Side-chain edits in an antibody Fv directed at a putative addiction module antidote protein

The target, a bacterial putative addiction module antidote protein, had this sequence: MSIKTKPFDVAEHLETDDDIWEFLAEVLETGTTSDFLHALNTAARAKGMTEVARQAGVTRASLYKSLSADGNPRFETIHKIVEALGGHLSVVGQ

The starting Fv was: VH: QVQLQQSGPRLVRPSQTLSLTCAISGDSDPSLVIFWSWIRQSPSRGLEWLGRTFVRNIRRDDYAVSVKSRITVNPDTSRNQFTLQLNSVTPEDTALYYCARQEREPLGPGHYFDYWGQGTLVTVSS VL: QSALTQPASVSGSPGQSITISCTGTSSDVRLFRFVSWYQQHPDKAPKVLLYEVSKRPSGVSSRFSGSKSGNTASLTISGLQAEDQADYHCSSSFLRYPVVFGGGTKLTVL

Predicted complex (target, then binder):
């Protein structure tokens, strides 16, 4: 039996919707815009890419490309993905 | 290398405020996600996390339910330190208090304490 | 009451392998995904051994390994040495959820 571990995948450990929201919120508050896009990819994989794409009104291929390391999605796309994950974007003042 | 050096009184009377300071020195890696925590230890309760503060894009504070009505963790970035204030102490607050650096890998969900202060034994007694 | 249960003590002889368990309650275990382990010598601050179940920080001996199965995480120390005699604490720290520590395990090296 090989002793080598499989690559660590955070998506496998986001088991509930609350986990997904806490993960996205923490990454958004602590990281860069690129970190947040990566976190959205992780959240979408945890929820199911096909289901998220359907609810966001985009193709699965488009969703994958938008959330890739080289992706540069429009804000409209990000908004749709957050809504498909069951969330809502808001702006808070200081 | 990061070093945490604690200071503060070792004896506090009941109903008063316990105040401790943790001074931070050494190199920090700006790519790390860092929180500043207070943890205490007693024979009856073992290790008990009290709370943390985070100051990067915004300030974020999280506190343990058991103390959240009495605790404040304040960052002081200009002096490279952070403080614990615990109000209305009782003898049950007697413990060895640690400050600790709480790190998270940038895209990882797990936090851990990679550097700890030397500890300050605080006695709450008349 | 600690939400994470550890045996109060374990013992072993030099050269043996030992395992320390860390078990969550049913309601808490579903929320606790990641466990870290700390070694604490007498009169010293804790020192991290493992995080995210099995990851080892730089400078920590490969004799320390970790695993998790269901509601139980395990720390294994192989090639036990006298210097390993210490208290060992598990902790669950996941996202913004509150940090929880186990009650601690005293390891005696015979």
């Amino acid at each position: 039996m090989s002793i080598k571990t499989k690559p660590f995948d955070v998506a496998e450990h986001l088991e509930t919707d609350d986990d997904i929201w806490e993960f996205l919120a923490e990454v958004l508050e602590t990281g860069t815009t690129s970190d947040f896009l990566h976190a959205l990819n992780t959240a979408a994989r945890a929820k199911g890419m096909t289901e998220v794409a359907r609810q966001a009104g985009v193709t699965r291929a488009s969703l994958y490309k938008s959330l890739s390391a080289d992706g540069n999605p429009r804000f409209e796309t990000i908004h749709k993905i957050v809504e498909a994950l069951g969330g809502h974007l808001s702006v808070v003042g200081q | 290398q990061v070093q945490l050096q604690q200071s503060g009184p070792r004896l506090v009377r009941p109903s008063q405020t316990l105040s401790l300071t943790c001074a931070i020195s050494g190199d920090s890696d700006p790519s790390l996600v860092i929180f500043w925590s207070w943890i205490r230890q007693s024979p009856s309760r073992g290790l008990e996390w009290l709370g943390r503060t985070f100051v990067r894009n915004i300030r974020r504070d999280d506190y343990a339910v058991s103390v959240k009505s009495r605790i404040t963790v304040n960052p002081d970035t200009s002096r490279n330190q952070f403080t614990l204030q615990l109000n209305s102490v009782t003898p049950e607050d007697t413990a060895l208090y640690y400050c600790a650096r709480q790190e998270r890998e940038p895209l990882g969900p797990g936090h851990y304490f990679d550097y700890w202060g030397q500890g300050t034994l605080v006695t709450v007694s008349s | 009451q600690s939400a994470l249960t550890q045996p109060a003590s374990v013992s072993g002889s030099p050269g043996q392998s030992i395992t320390i368990s860390c078990t969550g309650t049913s309601s808490d275990v579903r929320l606790f995904r990641f466990v870290s382990w700390y070694q604490q010598h007498p009169d010293k601050a804790p020192k991290v051994l493992l995080y995210e179940v099995s990851k080892r920080p730089s400078g920590v001996s490969s004799r320390f390994s970790g695993s998790k199965s269901g509601n139980t995480a395990s720390l294994t120390i192989s090639g036990l040495q006298a210097e390993d005699q210490a208290d060992y604490h598990c902790s669950s720290s996941f996202l913004r959820y509150p940090v929880v520590f186990g009650g601690g395990t005293k390891l005696t090296v015979l």

The site combined acidic helical residues (Asp19, Glu22, Glu26 and Glu29) and the adjoining Thr30 with a largely nonpolar group comprising Phe8, Val10, His13 and Phe23. Numbering is sequential along each chain; binder residues are marked VH or VL, and unmarked residues belong to the target. The structures and binding effects described here, however plausible, were only computed and never measured. The starting Fv served as the first working design.

The first design carried VL Arg33 to Ser and VL Tyr97 to Asn, and its predicted affinity fell. The arginine had formed salt bridges with Glu15 and Asp19, while the tyrosine had hydrogen-bonded to Asp19 and rested against Glu22. Shorter side chains may have left this surface uncovered, but the variant could not be placed reliably.

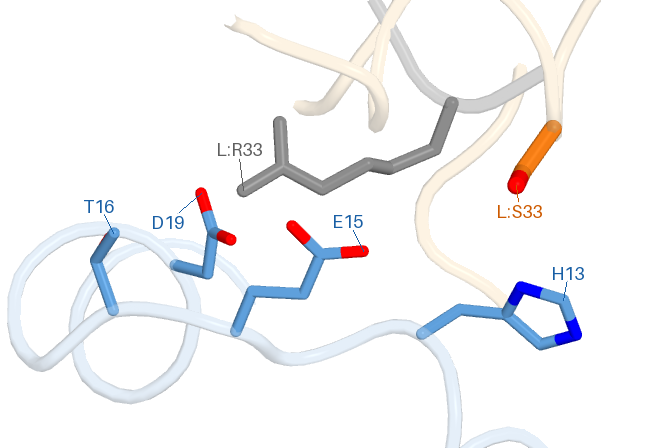
VL Arg33 to Ser, overlaid on the earlier pose, with the old side chain gray, the new one orange, and target His13, Glu15, Thr16 and Asp19 blue. Only one of the repeated predictions is pictured each time, with dashes for its possible hydrogen bonds; the text counts only contacts that most of the models share.

When VL Phe34 to Trp and VL Lys55 to Leu were introduced into the working design, predicted binding held steady. The larger ring kept Phe8 but lost His13, and leucine gave up the lysine's marginal contact with Phe8. The extra aromatic bulk apparently offered little, and neither edit was kept.

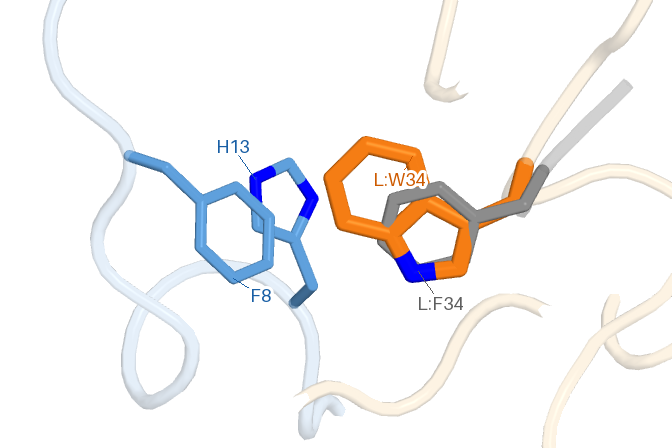
VL Phe34 to Trp, with target Phe8 and His13.

VL Phe94 to Trp produced tighter modelled binding than the working design and was adopted. Phenylalanine had lain against Asp19, whereas the broader indole met His13. VL Arg33 also settled against His13, VL Leu95 reached Glu26 and VL Tyr97 hydrogen-bonded to Glu22. These gains presumably outweighed the loss of some VH contacts with Glu29 and Thr30.

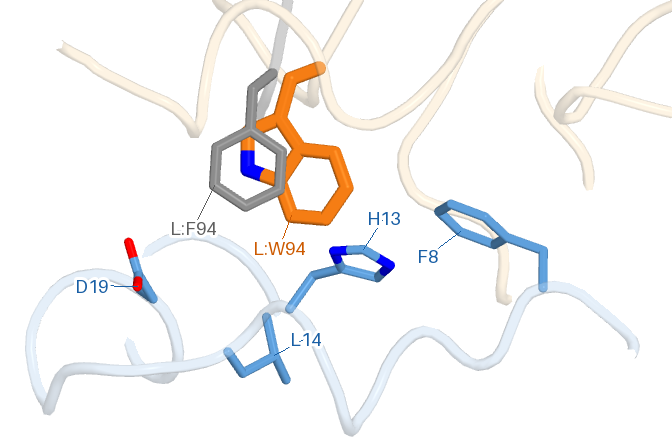
VL Phe94 to Trp, with target Phe8, His13, Leu14 and Asp19.

The next design combined VH Phe54 to His, VL Arg30 to His and VL Val53 to Trp. The predicted outcome was a steep decline in binding. VH His54 still met Thr30, and VL Trp53 only grazed Phe8, as valine had. VL His30, shorter and mostly uncharged, lost the arginine's salt bridges to Asp19 and Glu22, a plausible cause that was not tested alone. The set was discarded.

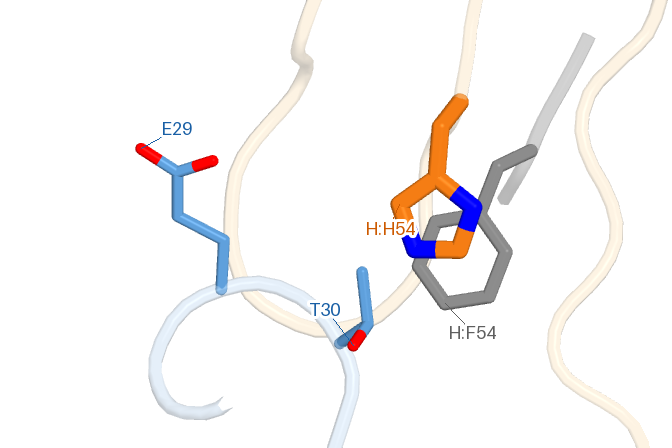
VH Phe54 to His, with target Glu29 and Thr30.

With VL Arg33 to Tyr and VL Trp94 to Tyr, the Fv was expected to bind far more weakly than the working design. Both original side chains had leaned on His13, and the arginine had also bonded to its backbone and paired with Asp19. No dependable complex emerged to show which replacement was responsible, and both were dropped.

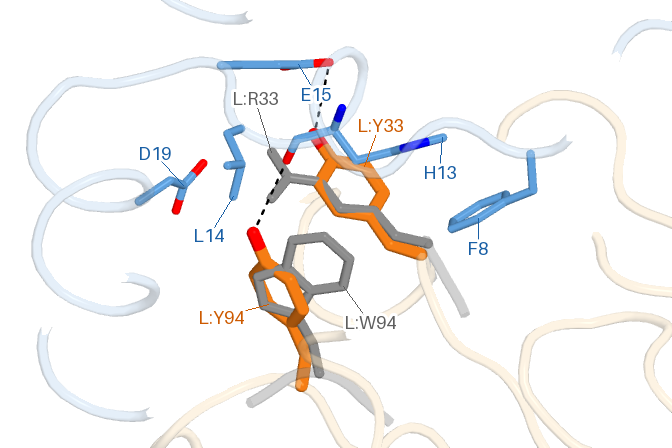
VL Arg33 to Tyr and VL Trp94 to Tyr, with target Phe8, His13, Leu14, Glu15 and Asp19.

Once the binder carried VH Arg60 to Asn and VL Arg33 to Ser, its computed affinity fell sharply. The VH arginine had paired with Glu26 and Glu29, and the VL arginine had engaged His13 and Asp19. Small neutral replacements may have loosened both regions at once, although the new binding geometry was uncertain. The working design stood.

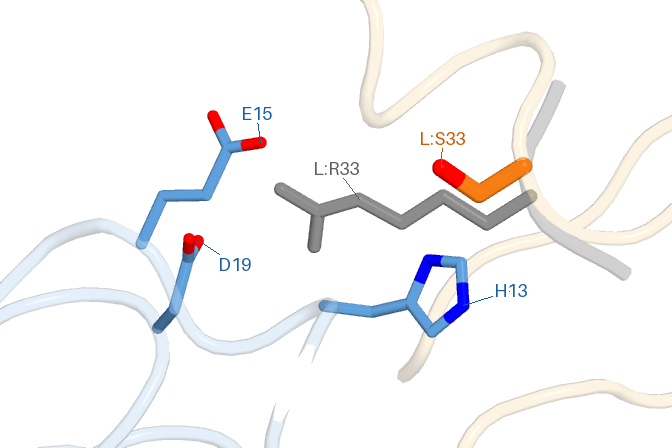
VL Arg33 to Ser, with target His13, Glu15 and Asp19.

When VH Val33 to Ile and VH Gln102 to Glu were introduced, predicted binding improved, and both were carried forward. Isoleucine, one carbon larger, sat against Thr30 where valine had only brushed it. VH position 102 made no lasting target contact before or after, and VH Arg104 lost its packing against Glu26. The contacts did not establish which edit mattered.

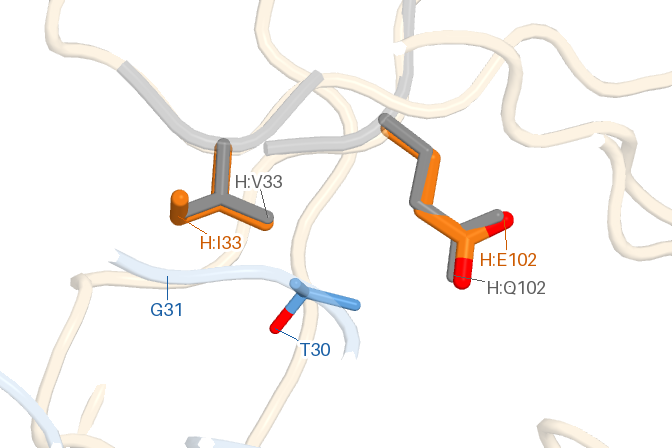
VH Val33 to Ile and VH Gln102 to Glu, with target Thr30 and Gly31.

VH Pro109 to Ile together with VL Val29 to Asn gave tighter computed binding, making this the working design. Proline had covered Phe8 and Val10; isoleucine extended that coverage to His13 and Phe23, as suits a branched hydrocarbon among aromatic rings. VL position 29 stayed off the target, though VL Trp94 exchanged His13 for Asp19 and a hydrogen bond to Glu22. Greater nonpolar burial was a likely contributor, but an indirect effect of the VL edit remained possible.

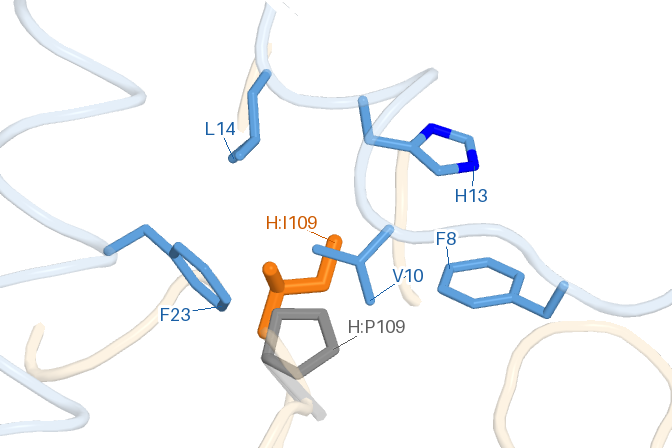
VH Pro109 to Ile, with target Phe8, Val10, His13, Leu14 and Phe23.

A single edit followed, VH Arg56 to Gln. The outcome was essentially no change in predicted binding. The arginine's hydrogen bond to the Thr30 backbone disappeared, while neighbouring VH Asn57 bonded to the backbone of Glu29 and Thr30, perhaps in compensation. The working design was left as it was.

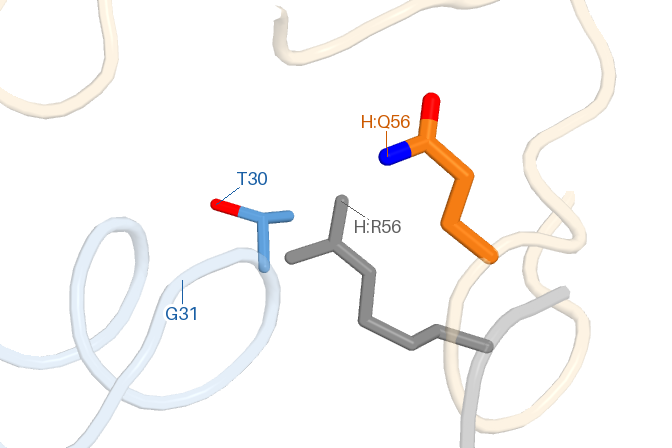
VH Arg56 to Gln, with target Thr30 and Gly31.

With VH Ile109 to Asn and VL Glu52 to Val, the design fell far below the working design in predicted affinity and was set aside. Valine touched Phe8 as glutamate had. Asparagine, however, retained only Phe23, releasing Phe8, Val10 and His13, and VH Leu107 lost Asp35 and Ala39. A polar amide probably suited this nonpolar patch poorly, though the edits were not separated.

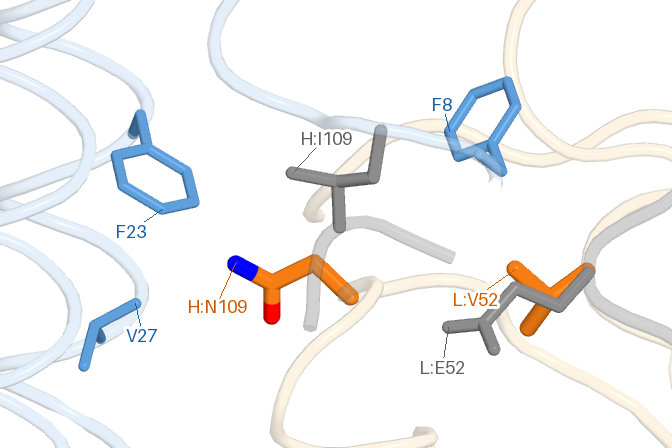
VH Ile109 to Asn and VL Glu52 to Val, with the old binder overlaid on the new pose beside target Phe8, Phe23 and Val27.

In a binder carrying VH Arg56 to Gln, VH Leu107 to Ile and VH Gly108 to Asn, modelled affinity rose, and all three edits were kept. Isoleucine preserved the leucine's contacts with Asp35, His38 and Ala39 and added Phe23, while asparagine lay against Val10, which glycine had scarcely reached. Glutamine again left Thr30, and VH Asn57 bonded to the backbone from Glu29 to Gly31. Since the glutamine alone had been neutral, the gain probably came from one or both of the other edits.

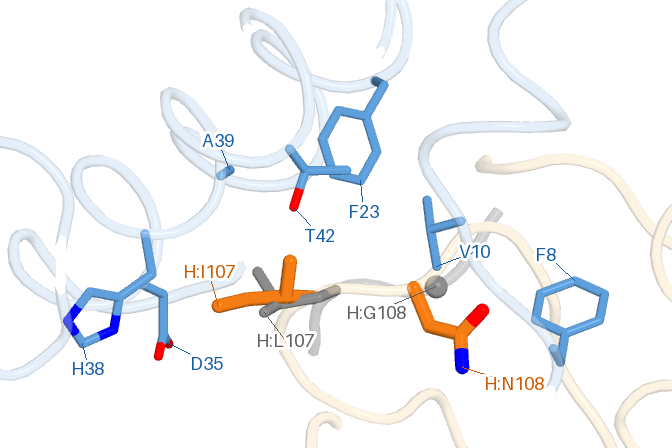
VH Leu107 to Ile and VH Gly108 to Asn, with target Phe8, Val10, Phe23, Asp35, His38, Ala39 and Thr42.

When VH Phe54 to Gly and VH Arg104 to His were introduced, expected binding declined severely. Glycine removed the ring that had rested on Thr30. Histidine still hydrogen-bonded to Thr30 and touched Glu26, but no longer formed a salt bridge there. Lost packing, lost charge or a more flexible backbone could each have contributed, and neither edit was retained.

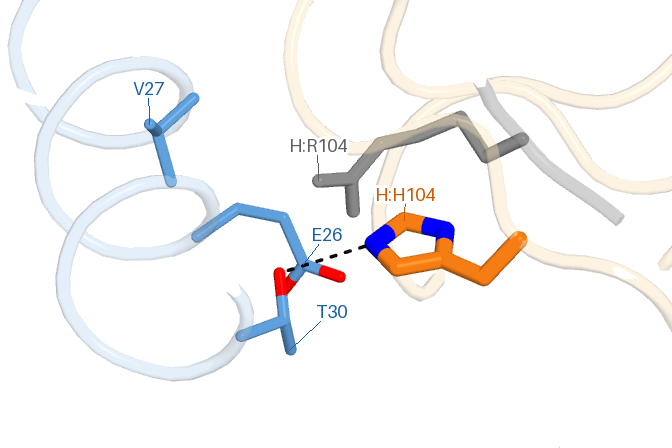
VH Arg104 to His, with target Glu26, Val27 and Thr30.

VL Arg33 to Met with VL Tyr97 to Asn produced looser predicted binding than the working design and was not adopted. Methionine stayed against His13 but lacked the arginine's backbone hydrogen bond and its salt bridges to Glu15 and Asp19. Asparagine lost the tyrosine's hold on Glu22. Giving up polar contacts at both positions together may have been too costly.

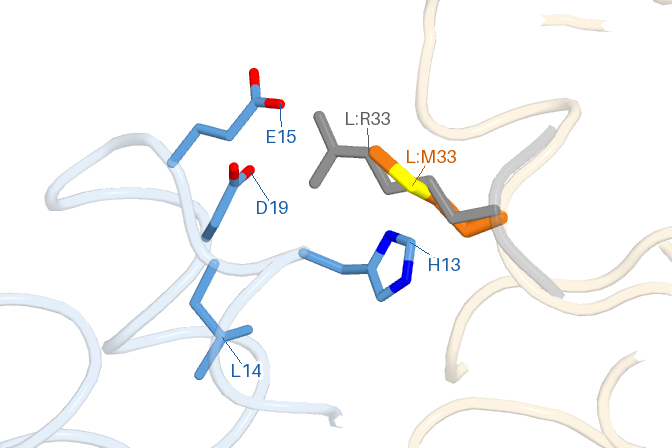
VL Arg33 to Met, with target His13, Leu14, Glu15 and Asp19.

Another design paired VH Ile33 to Val with VL Tyr97 to Ser. The computed outcome was little change in binding, and the working design stood. Valine drew back from Thr30 and serine let go of Glu22, against which VL Trp94 now packed. Neither lost contact therefore appeared essential in this setting.

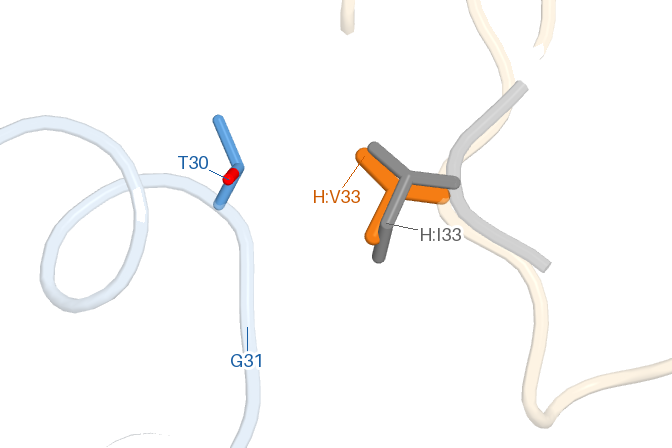
VH Ile33 to Val, with target Thr30 and Gly31.

With VL Arg33 to Tyr alone, the Fv stood alongside the working design in predicted affinity and did not replace it. Tyrosine lost the salt bridges but lay against His13 and hydrogen-bonded to Glu15, suggesting that packing plus a polar contact could substitute for charge. The earlier decline involving this edit may thus have reflected its partner, VL Trp94 to Tyr, or the different surrounding sequence.

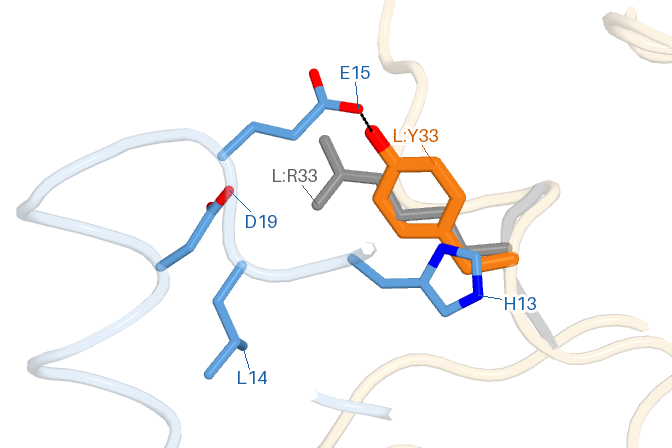
VL Arg33 to Tyr, with target His13, Leu14, Glu15 and Asp19.

The best design overall was the eleventh, predicted to bind far better than the starting Fv. It had acquired VH Ile33, VH Gln56, VH Glu102, VH Ile107, VH Asn108, VH Ile109, VL Asn29 and VL Trp94.

Its sequence was: VH: QVQLQQSGPRLVRPSQTLSLTCAISGDSDPSLIIFWSWIRQSPSRGLEWLGRTFVQNIRRDDYAVSVKSRITVNPDTSRNQFTLQLNSVTPEDTALYYCAREEREPINIGHYFDYWGQGTLVTVSS VL: QSALTQPASVSGSPGQSITISCTGTSSDNRLFRFVSWYQQHPDKAPKVLLYEVSKRPSGVSSRFSGSKSGNTASLTISGLQAEDQADYHCSSSWLRYPVVFGGGTKLTVL

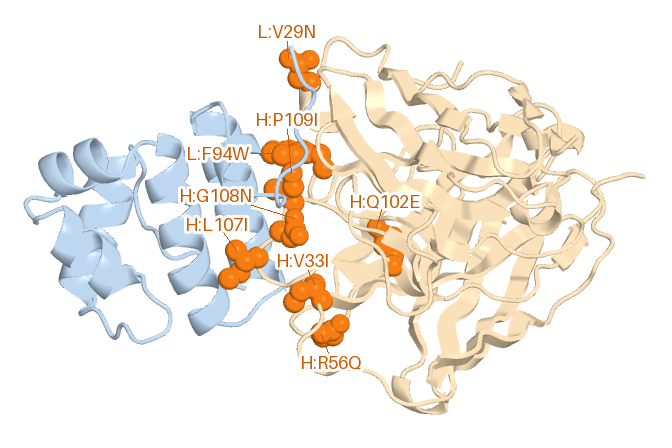
The final complex, with the target pale blue, the binder pale orange and side chains that differ from the start as orange spheres.

Taken together, the predictions favored nonpolar coverage of Phe8, Val10, His13 and Phe23, combined with positive charge facing the acidic helix. The preferred third VH loop placed branched isoleucines at VH 107 and 109, either side of VH Asn108, while tryptophan at VL 94 was the only improvement isolated to a single edit. Arginines at VH 60, VH 104 and VL 30 between them paired with Glu22, Glu26 and Glu29, and VH Phe54 covered Thr30. VL 33 appeared to suit a large side chain able both to pack and to donate a hydrogen bond, whereas VH 33, VH 56 and VL 97 were more forgiving. The predictions argued against a polar residue at VH 109, serine at VL 33, glycine at VH 54, and shorter neutral replacements for the arginines at VH 60, VH 104 and VL 30, although each of these cautions rested on edits made in combination.